Changing a nanobody against a Cytophagales restriction endonuclease

The starting design is a nanobody (VHH) that sits against helices and a neighboring loop of a restriction endonuclease from Cytophagales. All structures and effects on binding here are computed, and none has been tested experimentally.

Target sequence: MLAETRSKISYEDVLANVIENIKKQGYENIRADLSDYEAPHQLTGKTNDINFTPDVTAEKNEGKAYFEISTKMDQPNELINKWKLLEMLAQMKNGKFQIFVPHGHMKFTQELIKDHNINAELVKL

Starting design: QLQLVESGGGLVQAGGSMRLSCAASRNIDFMIMGWHRQAPGKQRELVAKILGDFTAYADSVKGRFTISRDNTKNTVYLQMNSLKVEDTAVYYCAAEDLDTHMRYWGQGTQVTVSS

Computed backbone of the complex, before any changes:
């Protein structure tokens, strides 16, 4: 039995789903790379050449939260470092770090956060 | 290979302060540096970590402990204030390389807080 080929869900479609979800969670001041939103702030380290942009940022109760979309990839080193930074920033900002996982990507995501000791809440899409 | 050497531990009265140092044998610019501790009969736990200017702390030490770094000396510090008997532990310096994700541990330094 051949696996059914599904339409590739575009990044923008996944972003829209994430935004709808976090609005229901009560987040405001949402930033995302979509035409109706301001882009998220780029994160730049002063003492190392770290340069990352989160998929989505938002605010709630004076805390800042970071939201990421996990899709399978072959060379996840940059993603691992990004998620480690976002975990630290969320704690610093008294907020949350959530990883949204589209269908078919949960095993990849669970293994990555386990193997690299990343503390994040996973949200199925 | 990275070597980490902790210093600054010892005996201190409750309410007192102590500063731990961790000297690295090479550049730490692209490493997550941190402090862990292990009390007798307990598992090792994270105390604080630092990457560049970004820091994170265990809830039990927030507001009392401060992690910092001096990259010109390849050294990480843990300033511990308002010490409690519960802070008694062996404190370990740790590093994680951002490129290889290899983890390195120091030998530890004893901190004993007496009442």

Numbering is sequential along each chain rather than by an antibody scheme, and residues are the binder's unless marked as the target's. CDR2 covers a hydrophobic patch formed by target Leu85, Met88, Leu89 and Met92. CDR1 rests on target Lys84, while CDR3 reaches target Asn77, Ile80, Asn81 and His116. Each step modifies the baseline, the best design so far, and is compared with it.

1. Problem: Phe54 in CDR2 lies on the hydrophobic patch. What does Phe54Leu do to binding? Solution: It is predicted to impair it greatly, and the baseline stays. No reliable pose emerges. This design may have too little support nearby to make up for a smaller side chain.

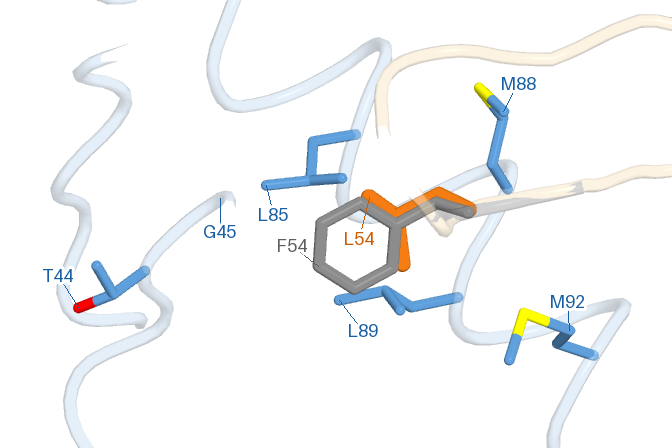
Phe54Leu is overlaid on the baseline pose near target Leu85, Met88, Leu89 and Met92, with the old side chain gray, the new one orange and target residues blue. Only one of the repeated predictions is pictured each time, with dashes for its possible hydrogen bonds; the text goes by what most predictions agree on, which may be fewer bonds.

2. Problem: In CDR2, Ile50 grazes target Met88, Ala56 packs against that methionine, and Asp53 forms a salt bridge with target Lys46. What's the likely effect of Ile50Leu, Asp53Glu and Ala56Ile? Solution: A large predicted loss, so all are dropped. The binder's placement becomes uncertain. Isoleucine may crowd the space alanine fits, though no single change can be blamed.

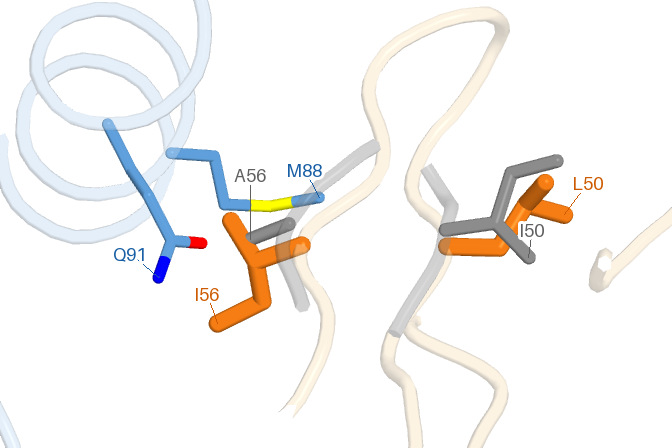
Ala56Ile and Ile50Leu appear with target Met88 and Gln91.

3. Problem: Glu96 in CDR3 makes a salt bridge with target Lys84. How does Glu96Asp alter the interaction? Solution: The modeled interaction is enhanced, and this becomes the baseline. The shorter aspartate hardly reaches the lysine, but Phe30 now packs against target Ile50 and His101 gains a hydrogen bond to target Asn81. Perhaps the loops settle more favorably, outweighing the lost bridge.

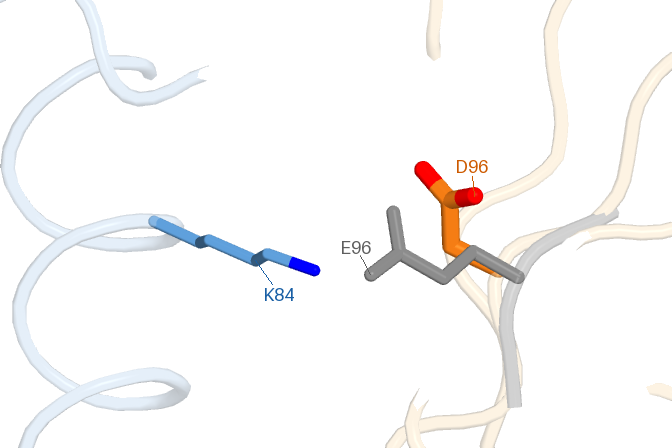
Glu96Asp is shown beside target Lys84.

4. Problem: Phe30 in CDR1 contacts target Ile50, and Phe54 covers the hydrophobic patch. His101 in CDR3 hydrogen-bonds to target Asn77 and Asn81. What do Phe30Ile, Phe54Leu and His101Leu do to binding? Solution: They sharply impair predicted binding and are discarded. No dependable pose remains. Losing the rings and histidine's polar atoms could cost both packing and hydrogen bonds.

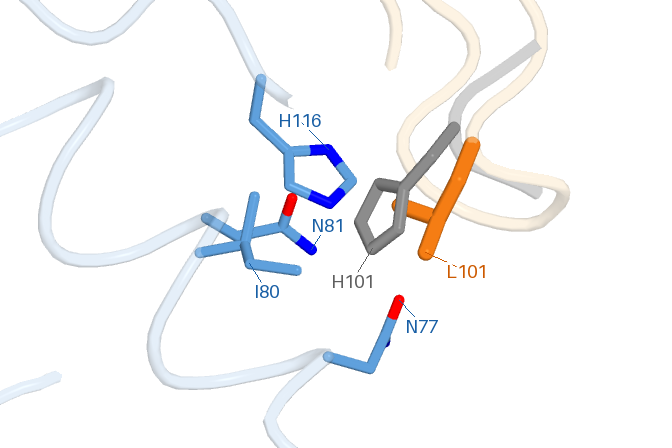
His101Leu is overlaid on the baseline pose among target Asn77, Ile80, Asn81 and His116.

5. Problem: Ile50 brushes target Met88, and Asp53 pairs with target Lys46. Leu98 in CDR3 holds target Asn81 through packing and a backbone hydrogen bond. What's the likely effect of Ile50Val, Asp53Gly and Leu98Ile? Solution: A large loss is expected, and the baseline stands. The pose is unresolved. Glycine removes a charge and may loosen CDR2, but the other changes could matter as much.

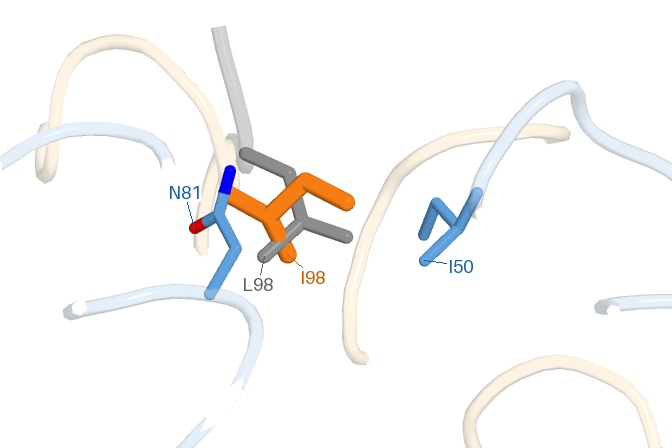
Leu98Ile is laid onto the baseline pose near target Ile50 and Asn81.

6. Problem: Asp29 lightly touches target Thr47 and Asn48, Thr55 skims target Met88, Gln91 and Met92, and Arg103 just reaches target Asn117. How do Asp29Leu, Thr55Met and Arg103Gln, one in each CDR, alter the interaction? Solution: It is greatly diminished in the model, so none is kept. There is no trustworthy pose, and such faint original contacts do not explain the loss.

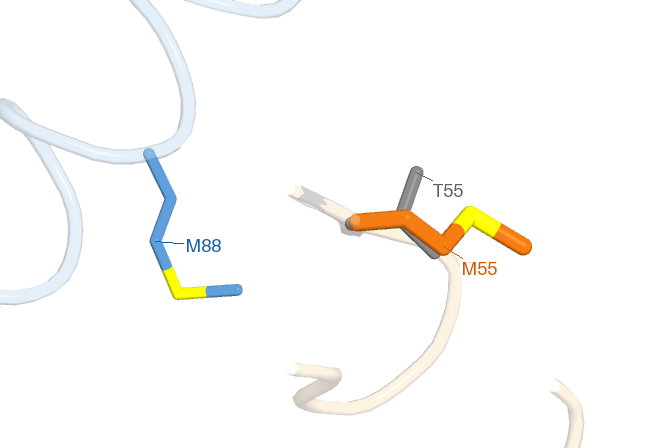
Thr55Met is overlaid on the baseline pose beside target Met88.

7. Problem: Leu98 meets target Asn81 through packing and a backbone hydrogen bond. What does Leu98Ser do to binding? Solution: It severely impairs predicted binding, so leucine stays. The binder cannot be placed reliably. Serine could still make the backbone bond, which suggests that leucine's bulk matters.

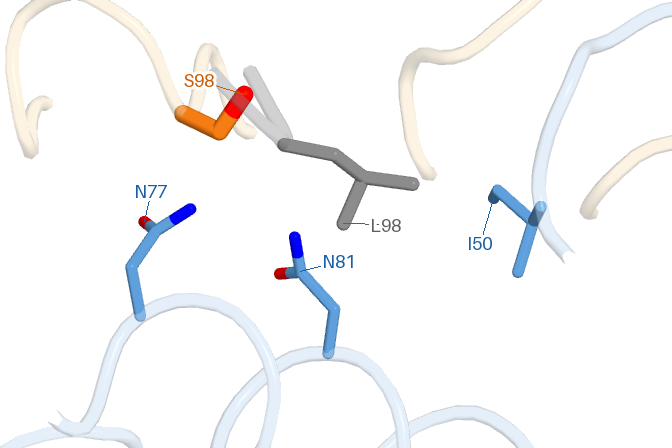
Leu98Ser is laid onto the baseline pose near target Ile50, Asn77 and Asn81.

8. Problem: Phe30 rests on target Ile50, Ile32 on target Lys84, and Phe54 on target Leu85, Leu89 and Met92. What's the likely effect of Phe30Tyr, Ile32Leu and Phe54Tyr? Solution: No real difference is predicted, and the baseline is retained. Tyr30 moves to target Asn48, Leu32 keeps the lysine contact, and Tyr54 adds target Met88. Asp96 gains a salt bridge to target Lys84, while His101 loses its bond to target Asn81. These similar side chains seem to trade contacts evenly.

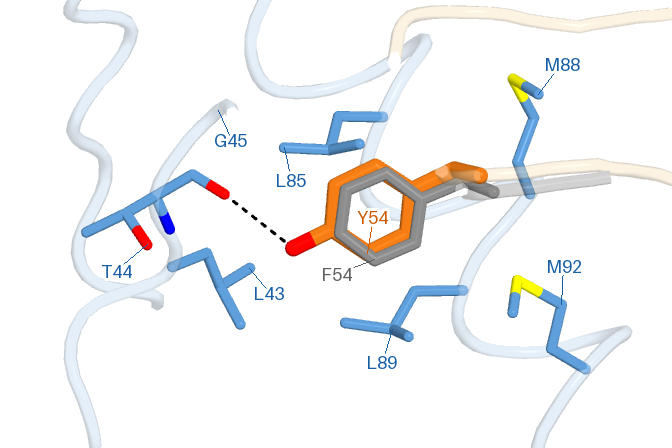
Phe54Tyr appears with target Leu43, Leu85, Met88, Leu89 and Met92.

9. Problem: His101 hydrogen-bonds to target Asn77 and Asn81 and leans on target Ile80 and His116. How does His101Ile alter the interaction? Solution: The computed interaction is much diminished, so histidine remains. No clear pose forms. This partly polar site probably suits a flat ring that can hydrogen-bond better than a branched hydrocarbon.

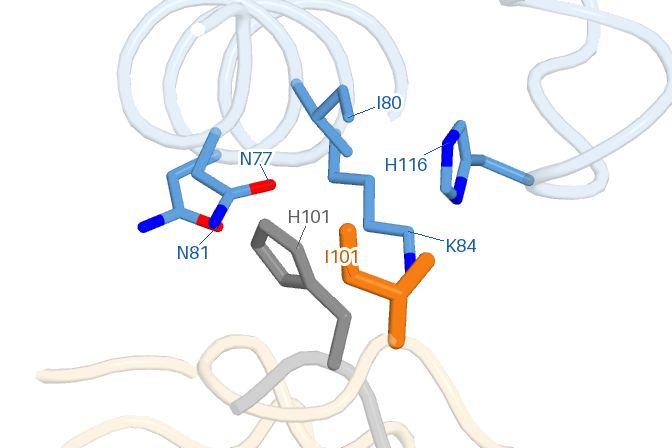
His101Ile is shown among target Asn77, Ile80, Asn81 and His116.

10. Problem: Asp29 in CDR1 grazes target Thr47 and Asn48. What does Asp29Tyr do to binding? Solution: It is expected to impair it badly and is dropped. Placement is uncertain, though a bulky ring may not fit beside this target loop.

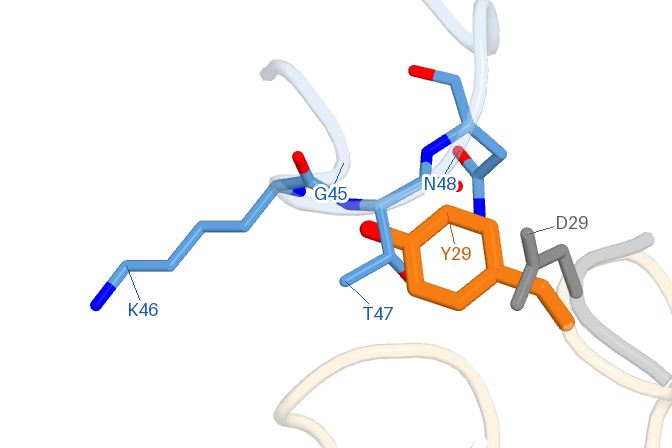
Asp29Tyr is overlaid on the baseline pose along target Gly45, Lys46, Thr47 and Asn48.

11. Problem: Leu51 in CDR2 sits against target Ile50 and Met88. What's the likely effect of Leu51Phe? Solution: A large predicted gain, making this the new baseline. Phe51 contacts target Asn48, Ile50 and Leu85. Its broader ring probably fills the space between the target's loop and helix more completely.

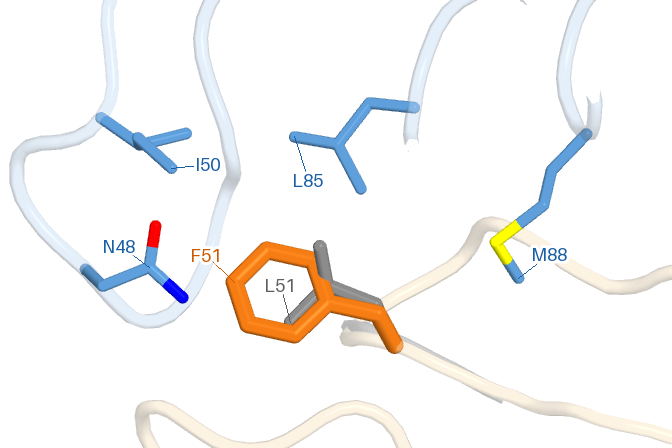
Leu51Phe appears with target Asn48, Ile50, Leu85 and Met88.

12. Problem: Ile32 in CDR1 packs against target Lys84 and Met88. How does Ile32Asp alter the interaction? Solution: It is strongly diminished in the model, and isoleucine stays. No convincing pose results. Although a lysine is close, this position probably needs nonpolar contact, and burying a carboxylate is costly.

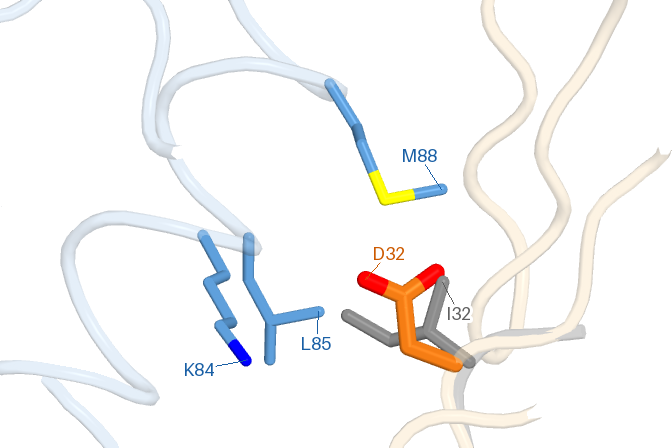
Ile32Asp is laid onto the baseline pose near target Lys84, Leu85 and Met88.

13. Problem: Lys49 in CDR2 forms a salt bridge with target Glu87 and lies along target Met88. What does Lys49His do to binding? Solution: It greatly impairs predicted binding and is not kept. The pose becomes unreliable. Histidine, shorter and mostly neutral, presumably cannot sustain the bridge.

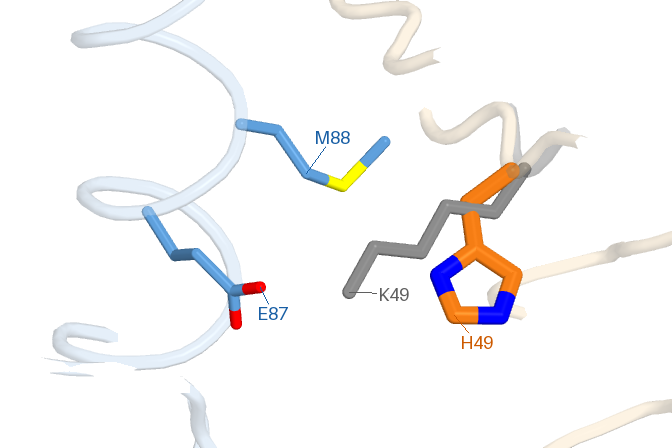
Lys49His is overlaid on the baseline pose beside target Glu87 and Met88.

14. Problem: Asp29 now has no steady contact, Gly52 in CDR2 brushes target Thr47, and Phe54 rests on target Met88 and Leu89. What's the likely effect of Asp29Asn, Gly52Asp and Phe54Leu? Solution: A gain is predicted, and all three enter the baseline. Asn29 packs against target Thr47 and makes a backbone hydrogen bond to target Asn48. Asp52 hydrogen-bonds to both and to the backbone of target Lys46. Leu54 spans the hydrophobic patch plus target Leu43, and Ile32 reaches target Leu85. The polar network plausibly secures the target loop, though this step cannot apportion credit.

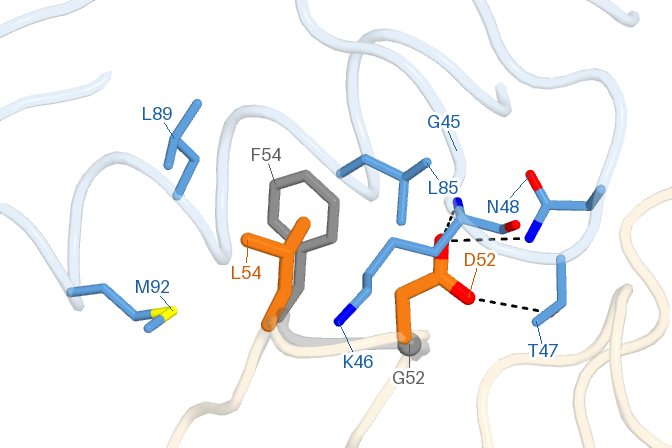
Phe54Leu and Gly52Asp appear with target Lys46, Thr47, Asn48, Leu85, Leu89 and Met92.

15. Problem: Leu54 touches target Leu43, Leu85, Met88, Leu89 and Met92. How does the reversal Leu54Phe alter the interaction? Solution: It leaves the modeled interaction essentially unaltered, so leucine stays. Phe54 keeps only target Met88, Leu89 and Met92, and Ile32 loses target Leu85, but Asp52 adds bonds to the target loop's backbone. The previous gain therefore probably comes from Asn29, Asp52 or both. Leucine, costly in step 1, seems acceptable once its neighbors give more support.

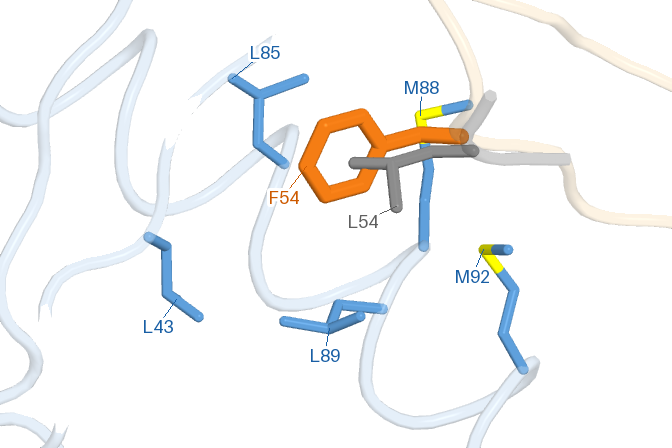
Leu54Phe is shown against target Leu43, Leu85, Met88, Leu89 and Met92.

16. Problem: Leu98 still packs against target Asn81 and bonds to it through the backbone. What does Leu98Thr do to binding? Solution: It is predicted to impair it heavily, and the baseline holds. Thr98 keeps both contacts, and Asp96 gains a salt bridge to target Lys84. However, Asn29 loses its bond to target Asn48, Phe30 leaves target Ile50, and Ile32 leaves target Leu85. Leucine's bulk may help position CDR1.

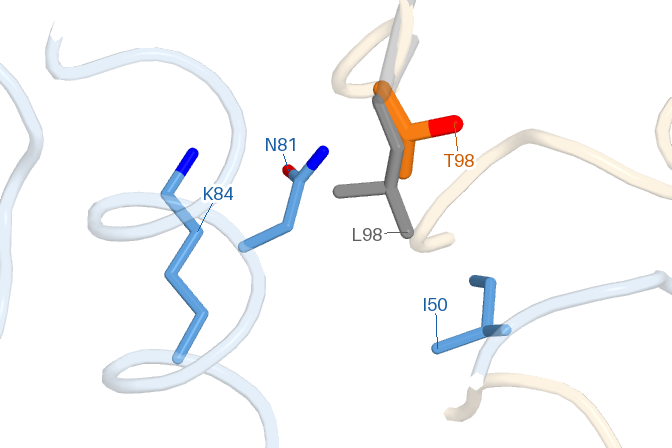
Leu98Thr appears near target Ile50, Asn81 and Lys84.

17. Problem: Phe51 lies among target Asn48, Ile50 and Leu85. What's the likely effect of Phe51Leu? Solution: A large computed loss, so phenylalanine remains. Leu51 retains only target Leu85, which Ile32 and Leu54 both lose, and Asn29 gives up its bond to target Asn48. The ring appears to organize the surrounding interface.

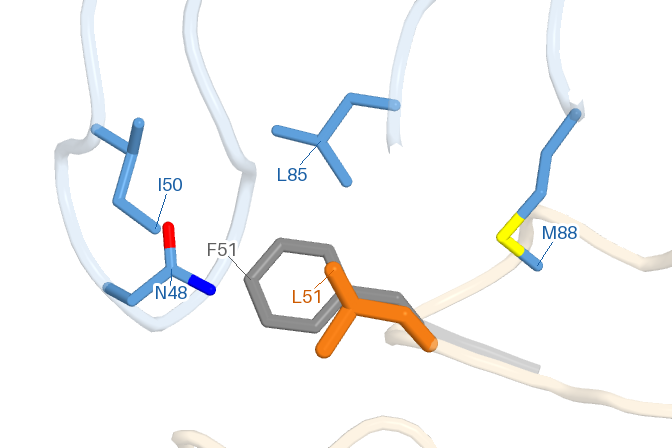
Phe51Leu is shown with target Asn48, Ile50, Leu85 and Met88.

18. Problem: Lys49 pairs with target Glu87 and touches target Met88. How does Lys49Val alter the interaction? Solution: The predicted interaction is diminished, and lysine is kept. The pose shifts, bringing Val49 onto target Met92, Leu46 onto target Met88 and Met92, and Phe51 onto target Phe52, while Ile32, Asp52 and Leu54 lose contacts. The salt bridge probably helps hold the binder in register.

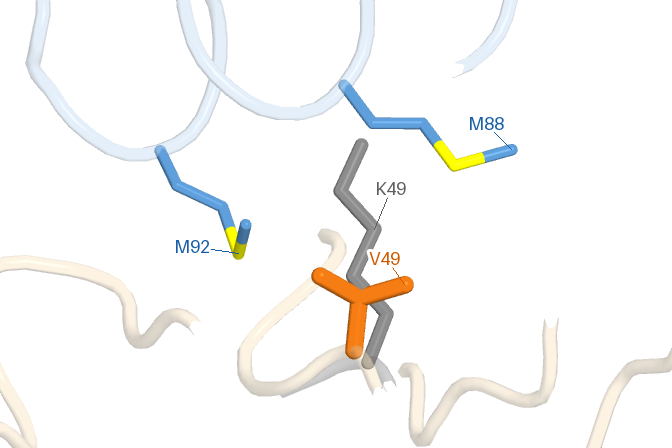
Lys49Val appears near target Met88 and Met92, with the old binder laid onto the new pose.

The best design comes from step 14 and is predicted to bind far better than the start. It carries Asp29Asn, Leu51Phe, Gly52Asp, Phe54Leu and Glu96Asp.

Final design: QLQLVESGGGLVQAGGSMRLSCAASRNINFMIMGWHRQAPGKQRELVAKIFDDLTAYADSVKGRFTISRDNTKNTVYLQMNSLKVEDTAVYYCAADDLDTHMRYWGQGTQVTVSS

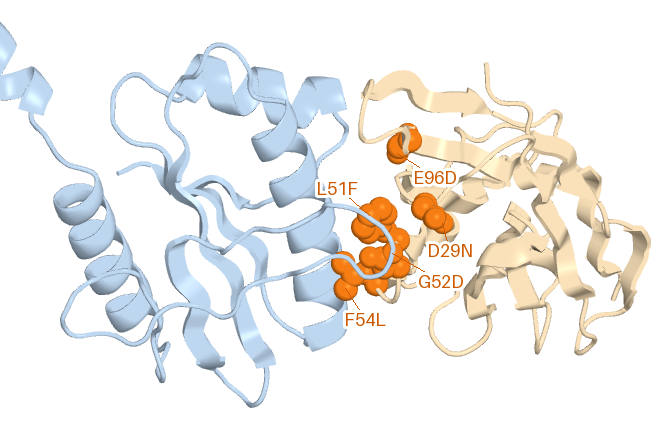
The whole final complex shows the target in pale blue, the binder in pale orange and side chains that differ from the start as orange spheres.

The predictions favor a hydrophobic center with polar anchors around it. At the center, Phe51 spans the target's loop and helix, a nonpolar residue at 32 lies along target Lys84 and Met88, and position 54 covers the hydrophobic patch. Phenylalanine serves at 54 throughout, while leucine does so only in the better-supported interface. Around the edge, the models favor Lys49 opposite target Glu87, the small polar pair Asn29 and Asp52 at target Thr47 and Asn48, and Leu98 and His101 at target Asn81. Aspartate is preferred to glutamate at 96, even at the cost of a salt bridge.

The predictions argue against shrinking Phe51, putting small polar residues at 98, or removing the charge at 49. They also disfavor aspartate at 32, tyrosine at 29 and an aliphatic side chain at 101.